The starting design was a 65-residue minibinder that laid two helices across a largely acidic stretch of strands and loops on the glycine cleavage system H protein of Phocaeicola vulgatus.

Target sequence: MEFPSNVKYTKEHEWIRVEGDIAYVGITDYAQEQLGDIVFVDITTEGETLEKDEVFGTIEVVKTISDLFLPVSGEVLEQNEALADNPELVNQDPYGKGWLIKIKPNDSNDVNDLLDAEGYKALVNE

Starting binder: SLEEEVKRIMRNAEDIHRAIHDSLVARGGDDPEIARLIEEARRIHIATYYALHGVLKEARRLAAQ

Predicted complex (target, then binder):
């Protein structure tokens, strides 16, 4: 089970990686393992500015549709178009090719309030 | 704007899909007949999503002219 140190985590099992003025958001390795095979990612918020913890989309497995919660406030710049044909990238490479959205955070320092890898690992081992 | 209207329709389509999905799961998600309907509803929603996403991209292109 991977817990990269270069991202921050939410209690709802999203990760965020800041790269300059933008950030990538996805679900954790723990989350994809708990969910199972991802069949569809539904992002309808591209181009919108959302608040922290607002639903930015959904992720669908065979019997479950789960809400995706924004880790920090910001503008949803684009969704990962590769997931249209290959939603399984979320299972296979959750921190890399399986990213869900690219955002412009209102304040990238807001990620400092999120869990680091040690804190998230402790959360999921409860 | 046209873009805003398309986005609203896409959100409505997502709400309809979730309602259908949840109703089918509550009916008996392990039942093979219900599972087939869940798959059919998903296939319909995915097709609708990408059709509307194409309309959304065109709306954005027109607004950028």
């Amino acid at each position: 089970m991977e817990f990269p140190s270069n991202v921050k985590y939410t209690k709802e099992h999203e990760w965020i990686r800041v790269e300059g003025d933008i950030a990538y958001v996805g679900i954790t390795d723990y989350a994809q393992e708990q969910l199972g095979d991802i069949v569809f990612v539904d992002i309808t918020t591209e181009g919108e500015t959302l608040e922290k913890d607002e639903v930015f989309g959904t992720i669908e497995v065979v019997k479950t549709i789960s809400d995706l919660f924004l880790p920090v406030s910001g503008e949803v710049l684009e969704q990962n178009e590769a997931l249209a044909d290959n939603p399984e990238l979320v299972n296979q490479d959750p921190y890399g090719k399986g990213w869900l959205i690219k955002i412009k955070p209102n304040d990238s320092n807001d990620v400092n309030d999120l869990l680091d890898a040690e804190g998230y690992k402790a959360l999921v081992n409860e | 704007s046209l873009e805003e209207e398309v986005k609203r329709i896409m959100r409505n389509a997502e709400d309809i899909h979730r309602a259908i999905h949840d109703s089918l799961v509550a009916r008996g998600g392990d039942d093979p007949e219900i599972a087939r309907l869940i798959e059919e509803a998903r296939r319909i929603h995915i097709a609708t999503y990408y059709a509307l996403h194409g309309v959304l991209k065109e709306a954005r292109r027109l607004a950028a002219q």

Helix 1 ran past target Asp42, Glu60, Ile65 and Asp67, the connecting loop reached target Lys63, and helix 2 gathered around target Phe40. All structures and effects on binding here were computed, not measured. Each variant was compared with the parent sequence, meaning the best design up to that point.

The first replacement was p.Arg18Leu, and its predicted consequence for complex formation was a large loss. In helix 1, Arg18 had formed a salt bridge with target Asp67 while lying against Ile65 and hydrogen bonding to its backbone. Leucine can make neither polar interaction, which may be why no reliable pose emerged.

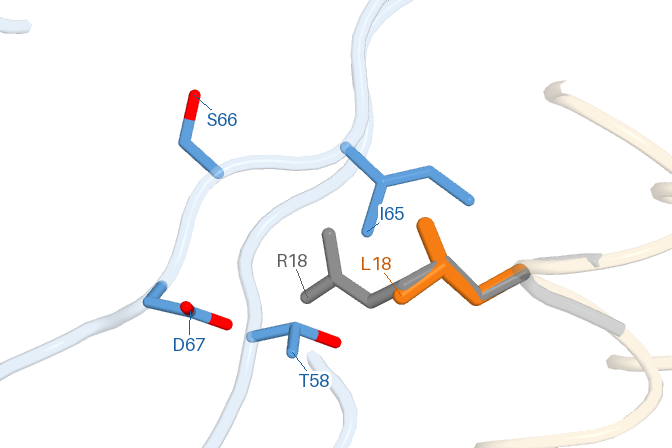
p.Arg18Leu overlaid on the parent pose, with the old side chain gray, the new one orange, and target residues including Ile65 and Asp67 blue. In every panel, a dashed line is a polar contact in that particular model; a bond that most other predictions lack is treated as absent in the text.

By the model's reckoning, p.Glu14Arg gave a stronger binder than the parent sequence. Glu14, in helix 1, had sat close to the like charge of target Asp42. Arginine presumably relieved that repulsion, while still touching Asp42 and hydrogen bonding to target Thr44. It was carried forward.

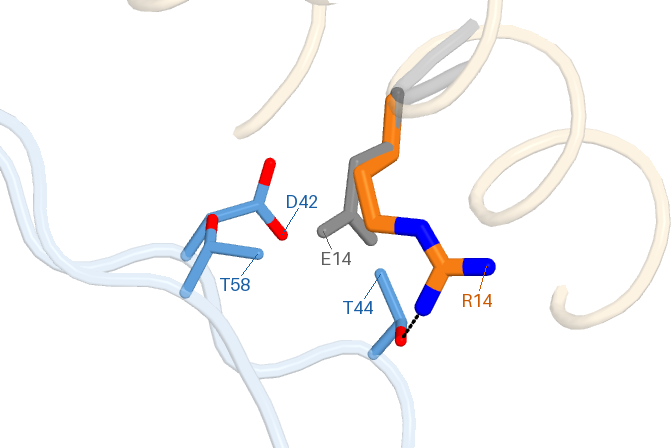
p.Glu14Arg beside target Asp42, Thr44 and Thr58.

With p.Val25Asp + p.Gly29Asp, affinity was predicted to fall sharply. These positions, in helix 1 and the loop, had only grazed target Lys63. Neither aspartate paired with that lysine, and binder Asp30 lost its salt bridge to it. Extra acid may suit this target poorly, though neither replacement was tested alone.

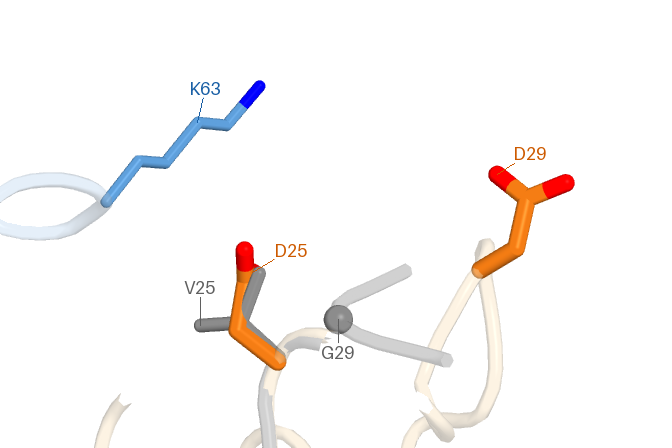
p.Val25Asp + p.Gly29Asp near target Lys63, with the old binder overlaid on the new pose.

For p.His17Lys, the computed result was a large loss of binding. His17, in helix 1, had hydrogen bonded to target Glu60, and the variant could not be placed with confidence. Lysine offers a complementary charge, so histidine's shape and reach probably mattered more.

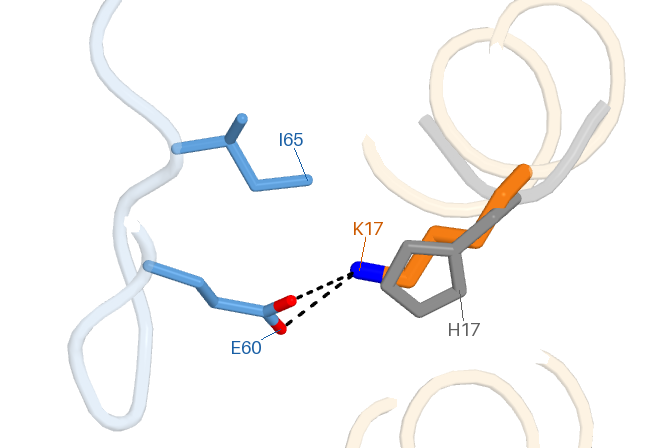
p.His17Lys beside target Glu60 and Ile65.

The model judged p.Tyr50Ile a far weaker binder. Tyr50, in helix 2, had rested against target Phe40 and Ala84, whereas isoleucine gave no dependable pose. A short, branched side chain may be unable to fill in for the ring.

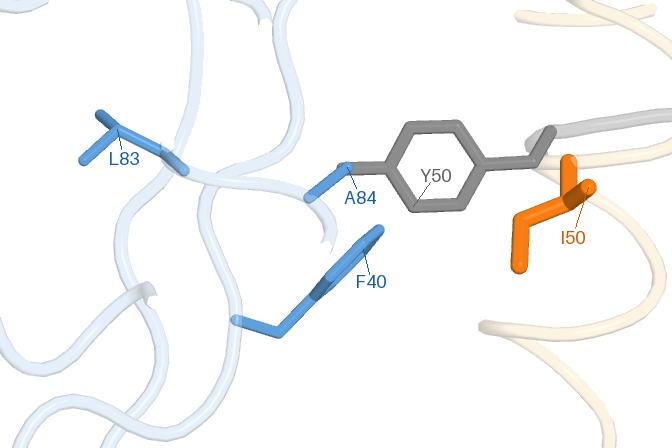
p.Tyr50Ile with target Phe40, Leu83 and Ala84.

When the binder carried p.Tyr50Phe, its expected affinity dropped steeply. Phenylalanine still met target Phe40 and Ala84. That points to the missing hydroxyl, although the contacts did not reveal its role.

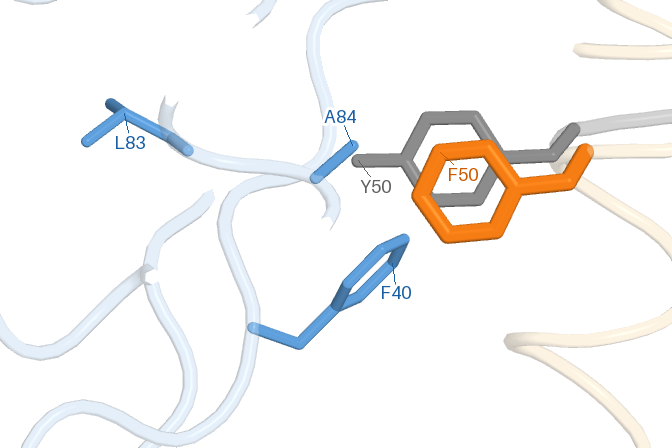
p.Tyr50Phe with target Phe40, Leu83 and Ala84.

The modelled effect of p.Arg18Phe on complex formation was a large loss. As with leucine, no convincing pose was found, suggesting that hydrophobic bulk could not replace arginine's bonds to target Asp67 and the Ile65 backbone.

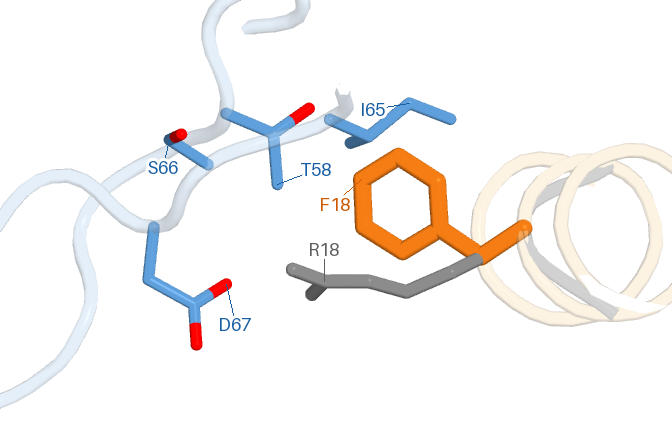
p.Arg18Phe overlaid on the parent pose, near target Ile65 and Asp67.

In the model, p.Arg14His + p.His53Arg bound more strongly, and it became the parent sequence. His14 gave up target Thr44 but hydrogen bonded to Asp42 and touched Thr58. In helix 2, His53 had hydrogen bonded to target Glu81; Arg53 formed salt bridges with Glu46 and Glu81 and lay against Gln79. Both suited the acidic surface, but this comparison could not divide the credit.

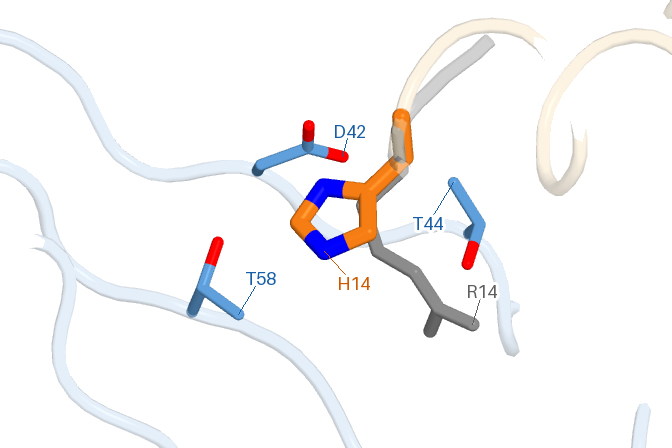
The p.Arg14His replacement beside target Asp42, Thr44 and Thr58.

With p.His17Asn + p.Val25Ala, predicted affinity fell a long way. Asn17 lost the hydrogen bond to target Glu60 and only brushed it and Ile65, perhaps being too short. Ala25 had no lasting contact, and the backbone of binder Gly29 lost a hydrogen bond it had been making to target Lys63. Either replacement could have contributed.

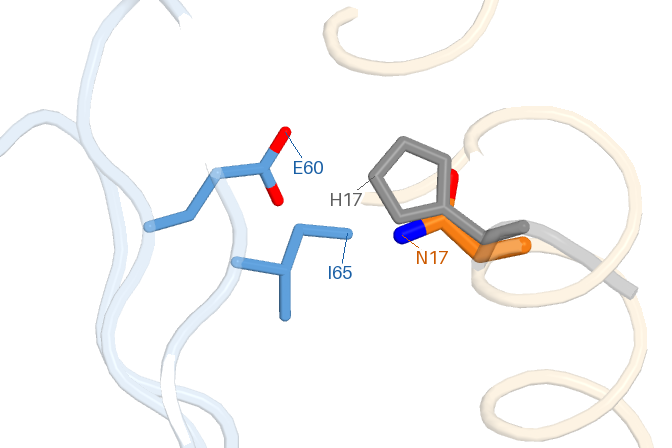
The p.His17Asn replacement near target Glu60 and Ile65.

For p.Tyr49Leu + p.Lys57Arg, both in helix 2, the predicted consequence was a large loss. Tyr49 had lain against target Phe40 and Asp42 and hydrogen bonded to Gln79 and the Ile43 backbone, while Lys57 had paired with target Glu81. No trustworthy pose remained. Leucine seems the likelier cause, since arginine preserves lysine's charge, but the two were not separated.

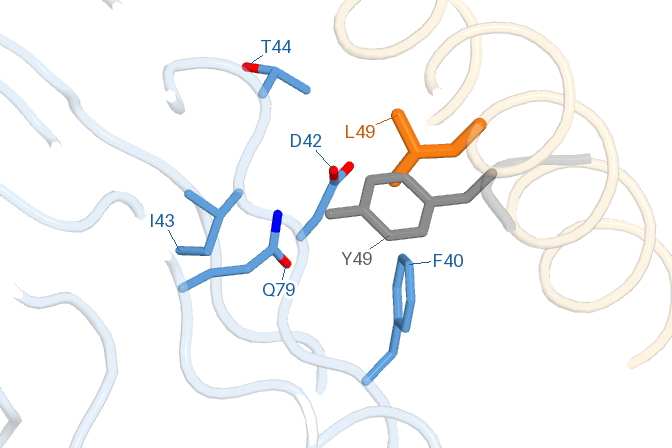
The p.Tyr49Leu replacement among target Phe40, Asp42, Ile43 and Gln79.

By the model's estimate, p.Gly29Pro bound about as well as the parent sequence. Proline traded the loop's backbone hydrogen bond to target Lys63 for packing against it, and binder Lys7 picked up contact with target Glu48. The exchange was apparently even, and glycine stayed.

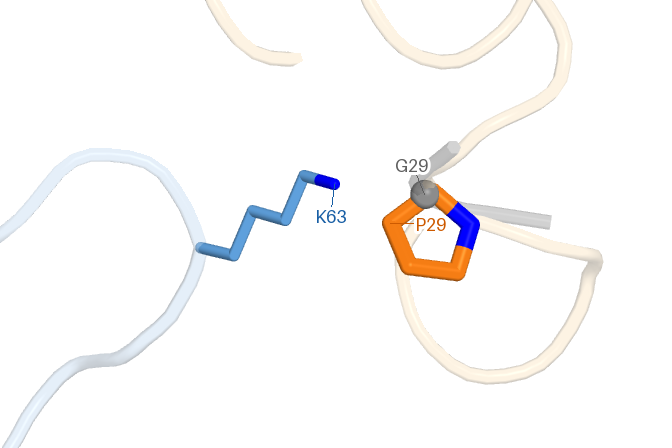
p.Gly29Pro next to target Lys63.

With p.His45Gly in the binder, affinity was expected to drop sharply. His45, in helix 2, had touched target Phe40 and hydrogen bonded to Asp42. Glycine did neither and may also have loosened the helix. The links from binder Gly29 and Lys57 to target Lys63 and Glu81, respectively, went too.

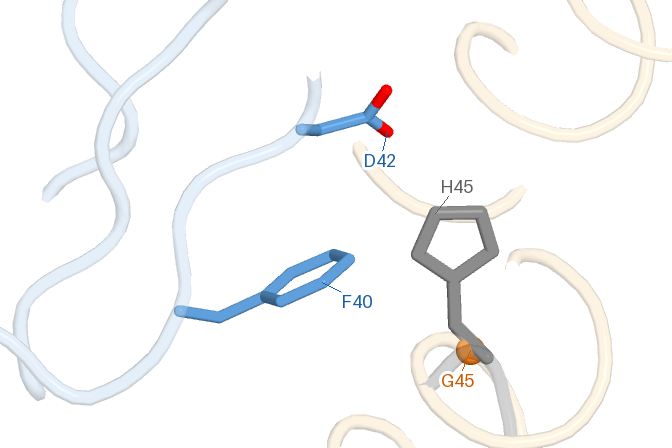
p.His45Gly beside target Phe40 and Asp42.

The computed outcome of p.Tyr49Arg was a large loss of binding. Arginine kept contact with target Phe40 and the Ile43 backbone and even added a salt bridge to Asp42, but dropped the Gln79 hydrogen bond. Binder His14 also stopped packing against target Asp42, and binder Tyr50 left Phe40 and Ala84. The new charge pair seemingly came at its neighbours' expense.

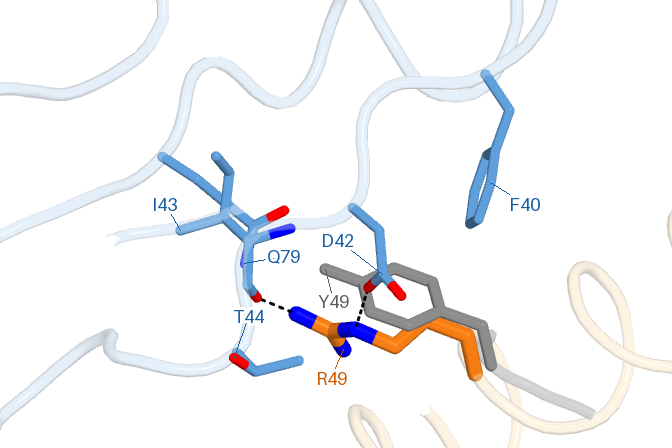
p.Tyr49Arg among target Phe40, Asp42, Ile43 and Gln79.

The model rated p.His14Arg + p.Gly29Pro about as good a binder as the parent sequence, which was retained. Arg14 hydrogen bonded to target Thr44 instead of Asp42, Pro29 made no persistent contact, and binder Lys7 bonded to the target Glu46 backbone. Since proline alone had been neutral, this suggested that Arg53 accounted for most of the earlier paired gain.

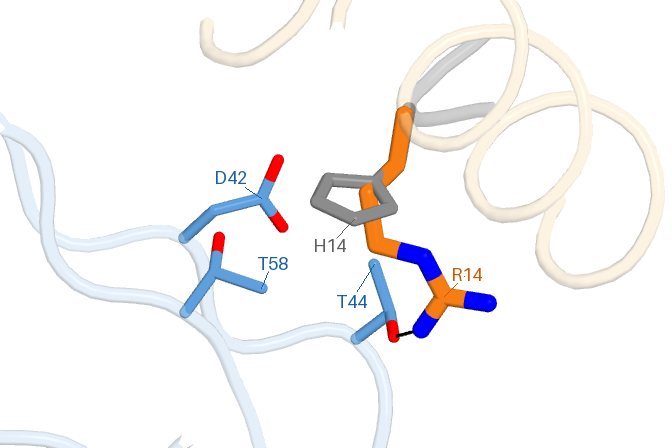
The p.His14Arg replacement beside target Asp42, Thr44 and Thr58.

When the binder carried p.Arg53Thr, its predicted affinity fell steeply. Threonine, short and uncharged, lost the salt bridges to target Glu46 and Glu81 and the contact with Gln79, supporting a need for reach and positive charge here. Binder Gly29 also let go of target Lys63.

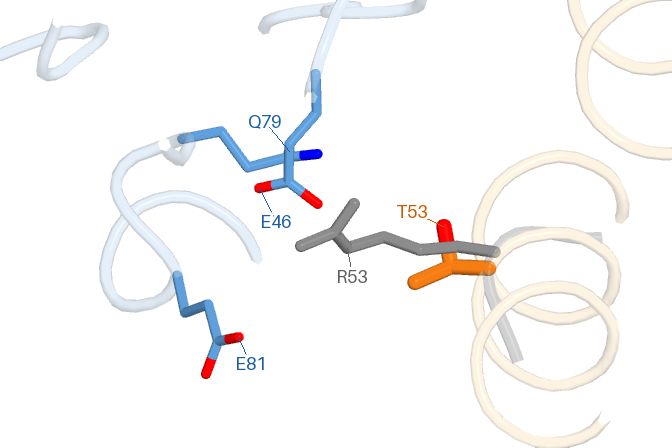
p.Arg53Thr with target Glu46, Gln79 and Glu81.

For p.Tyr50Leu, the modelled consequence was a loss, though a milder one than isoleucine or phenylalanine had caused in the earlier parent sequence. Leucine left target Phe40 and only skimmed Ala84, and binder Tyr49 lost its bond to the target Ile43 backbone. The contacts did not explain the smaller penalty.

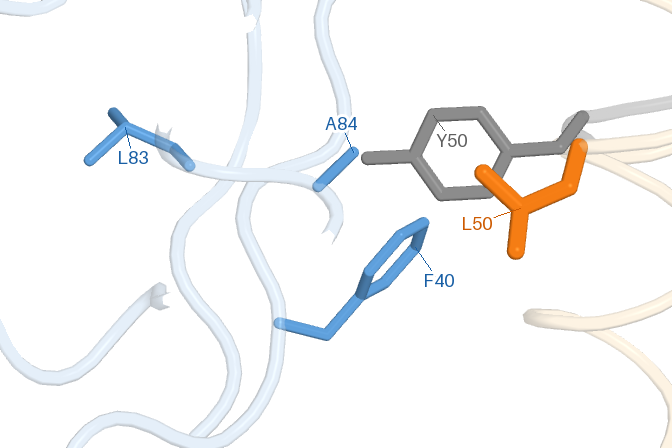
p.Tyr50Leu with target Phe40, Leu83 and Ala84.

By the model's reckoning, p.His21Phe was a stronger binder, and it was carried forward. His21, in helix 1, had lain against target Lys63, Thr64 and Ile65, hydrogen bonding to the Lys63 backbone. Phenylalanine gave up that bond but extended the packing to Glu60. Covering the nonpolar parts of these residues was apparently worth more.

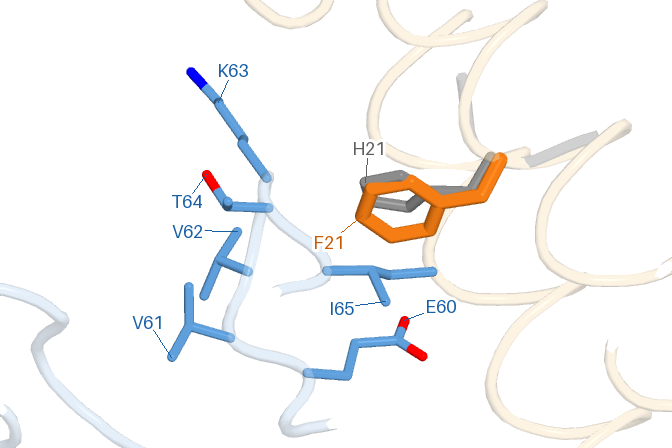
p.His21Phe against target Glu60 through Ile65.

With p.Phe21Trp + p.Tyr49Met, affinity was predicted to fall heavily. Trp21 kept phenylalanine's partners, whereas Met49 held only target Phe40 and lost tyrosine's hydrogen bonds. Binder Asp30 also lost its bridge to target Lys63, and binder Arg53 its hold on target Glu46 and Gln79. That casts suspicion on methionine without clearing tryptophan.

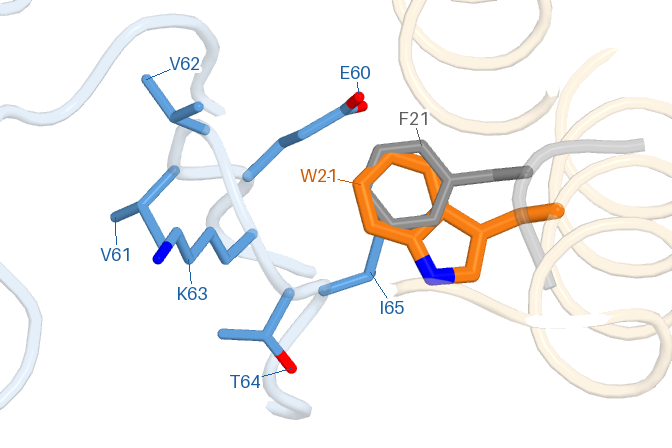
The p.Phe21Trp replacement against target Glu60 through Ile65.

The predicted effect of p.Ile46His on complex formation was a loss. Both side chains leaned on target Phe40 from helix 2, so the contacts offered no clear reason. A more polar ring may simply suit that hydrophobic spot less well.

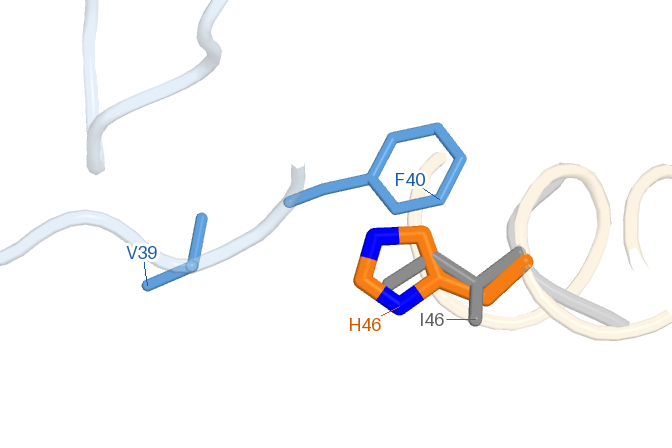
p.Ile46His beside target Val39 and Phe40.

The best design overall carried p.Glu14His + p.His21Phe + p.His53Arg relative to the start. It was predicted to bind far better than the starting design, with a confidently modelled interface.

Final binder: SLEEEVKRIMRNAHDIHRAIFDSLVARGGDDPEIARLIEEARRIHIATYYALRGVLKEARRLAAQ

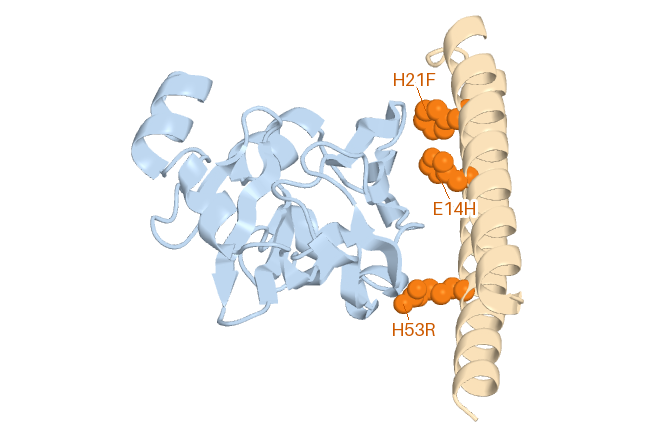
The final complex, with the target pale blue, the binder pale orange, and side chains that differ from the start as orange spheres.

Taken together, the predictions favored a binder that surrounded target Phe40 and met the nearby acids with well-placed donors and positive charges. On helix 2, that meant His45 for both packing and hydrogen bonding, hydrophobic Ile46, tyrosines at 49 and 50, and a long, basic Arg53 between target Glu46 and Glu81. On helix 1, it meant histidine or arginine at 14 beside target Asp42, His17 facing target Glu60, Arg18 reaching target Asp67, and a nonpolar ring at 21. Binder Arg11, Asp30, Arg42, Lys57 and Arg60 supplied further salt bridges, though none was varied alone.

The predictions disfavored an acid at binder position 14, paired acids at 25 and 29, hydrophobic residues at 18, and small side chains at 45 or 53. They also cautioned against swaps that merely look reasonable: lysine at 17 and arginine at 49 offered complementary charge, and phenylalanine at 50 kept the ring, yet each was modelled to bind much more weakly.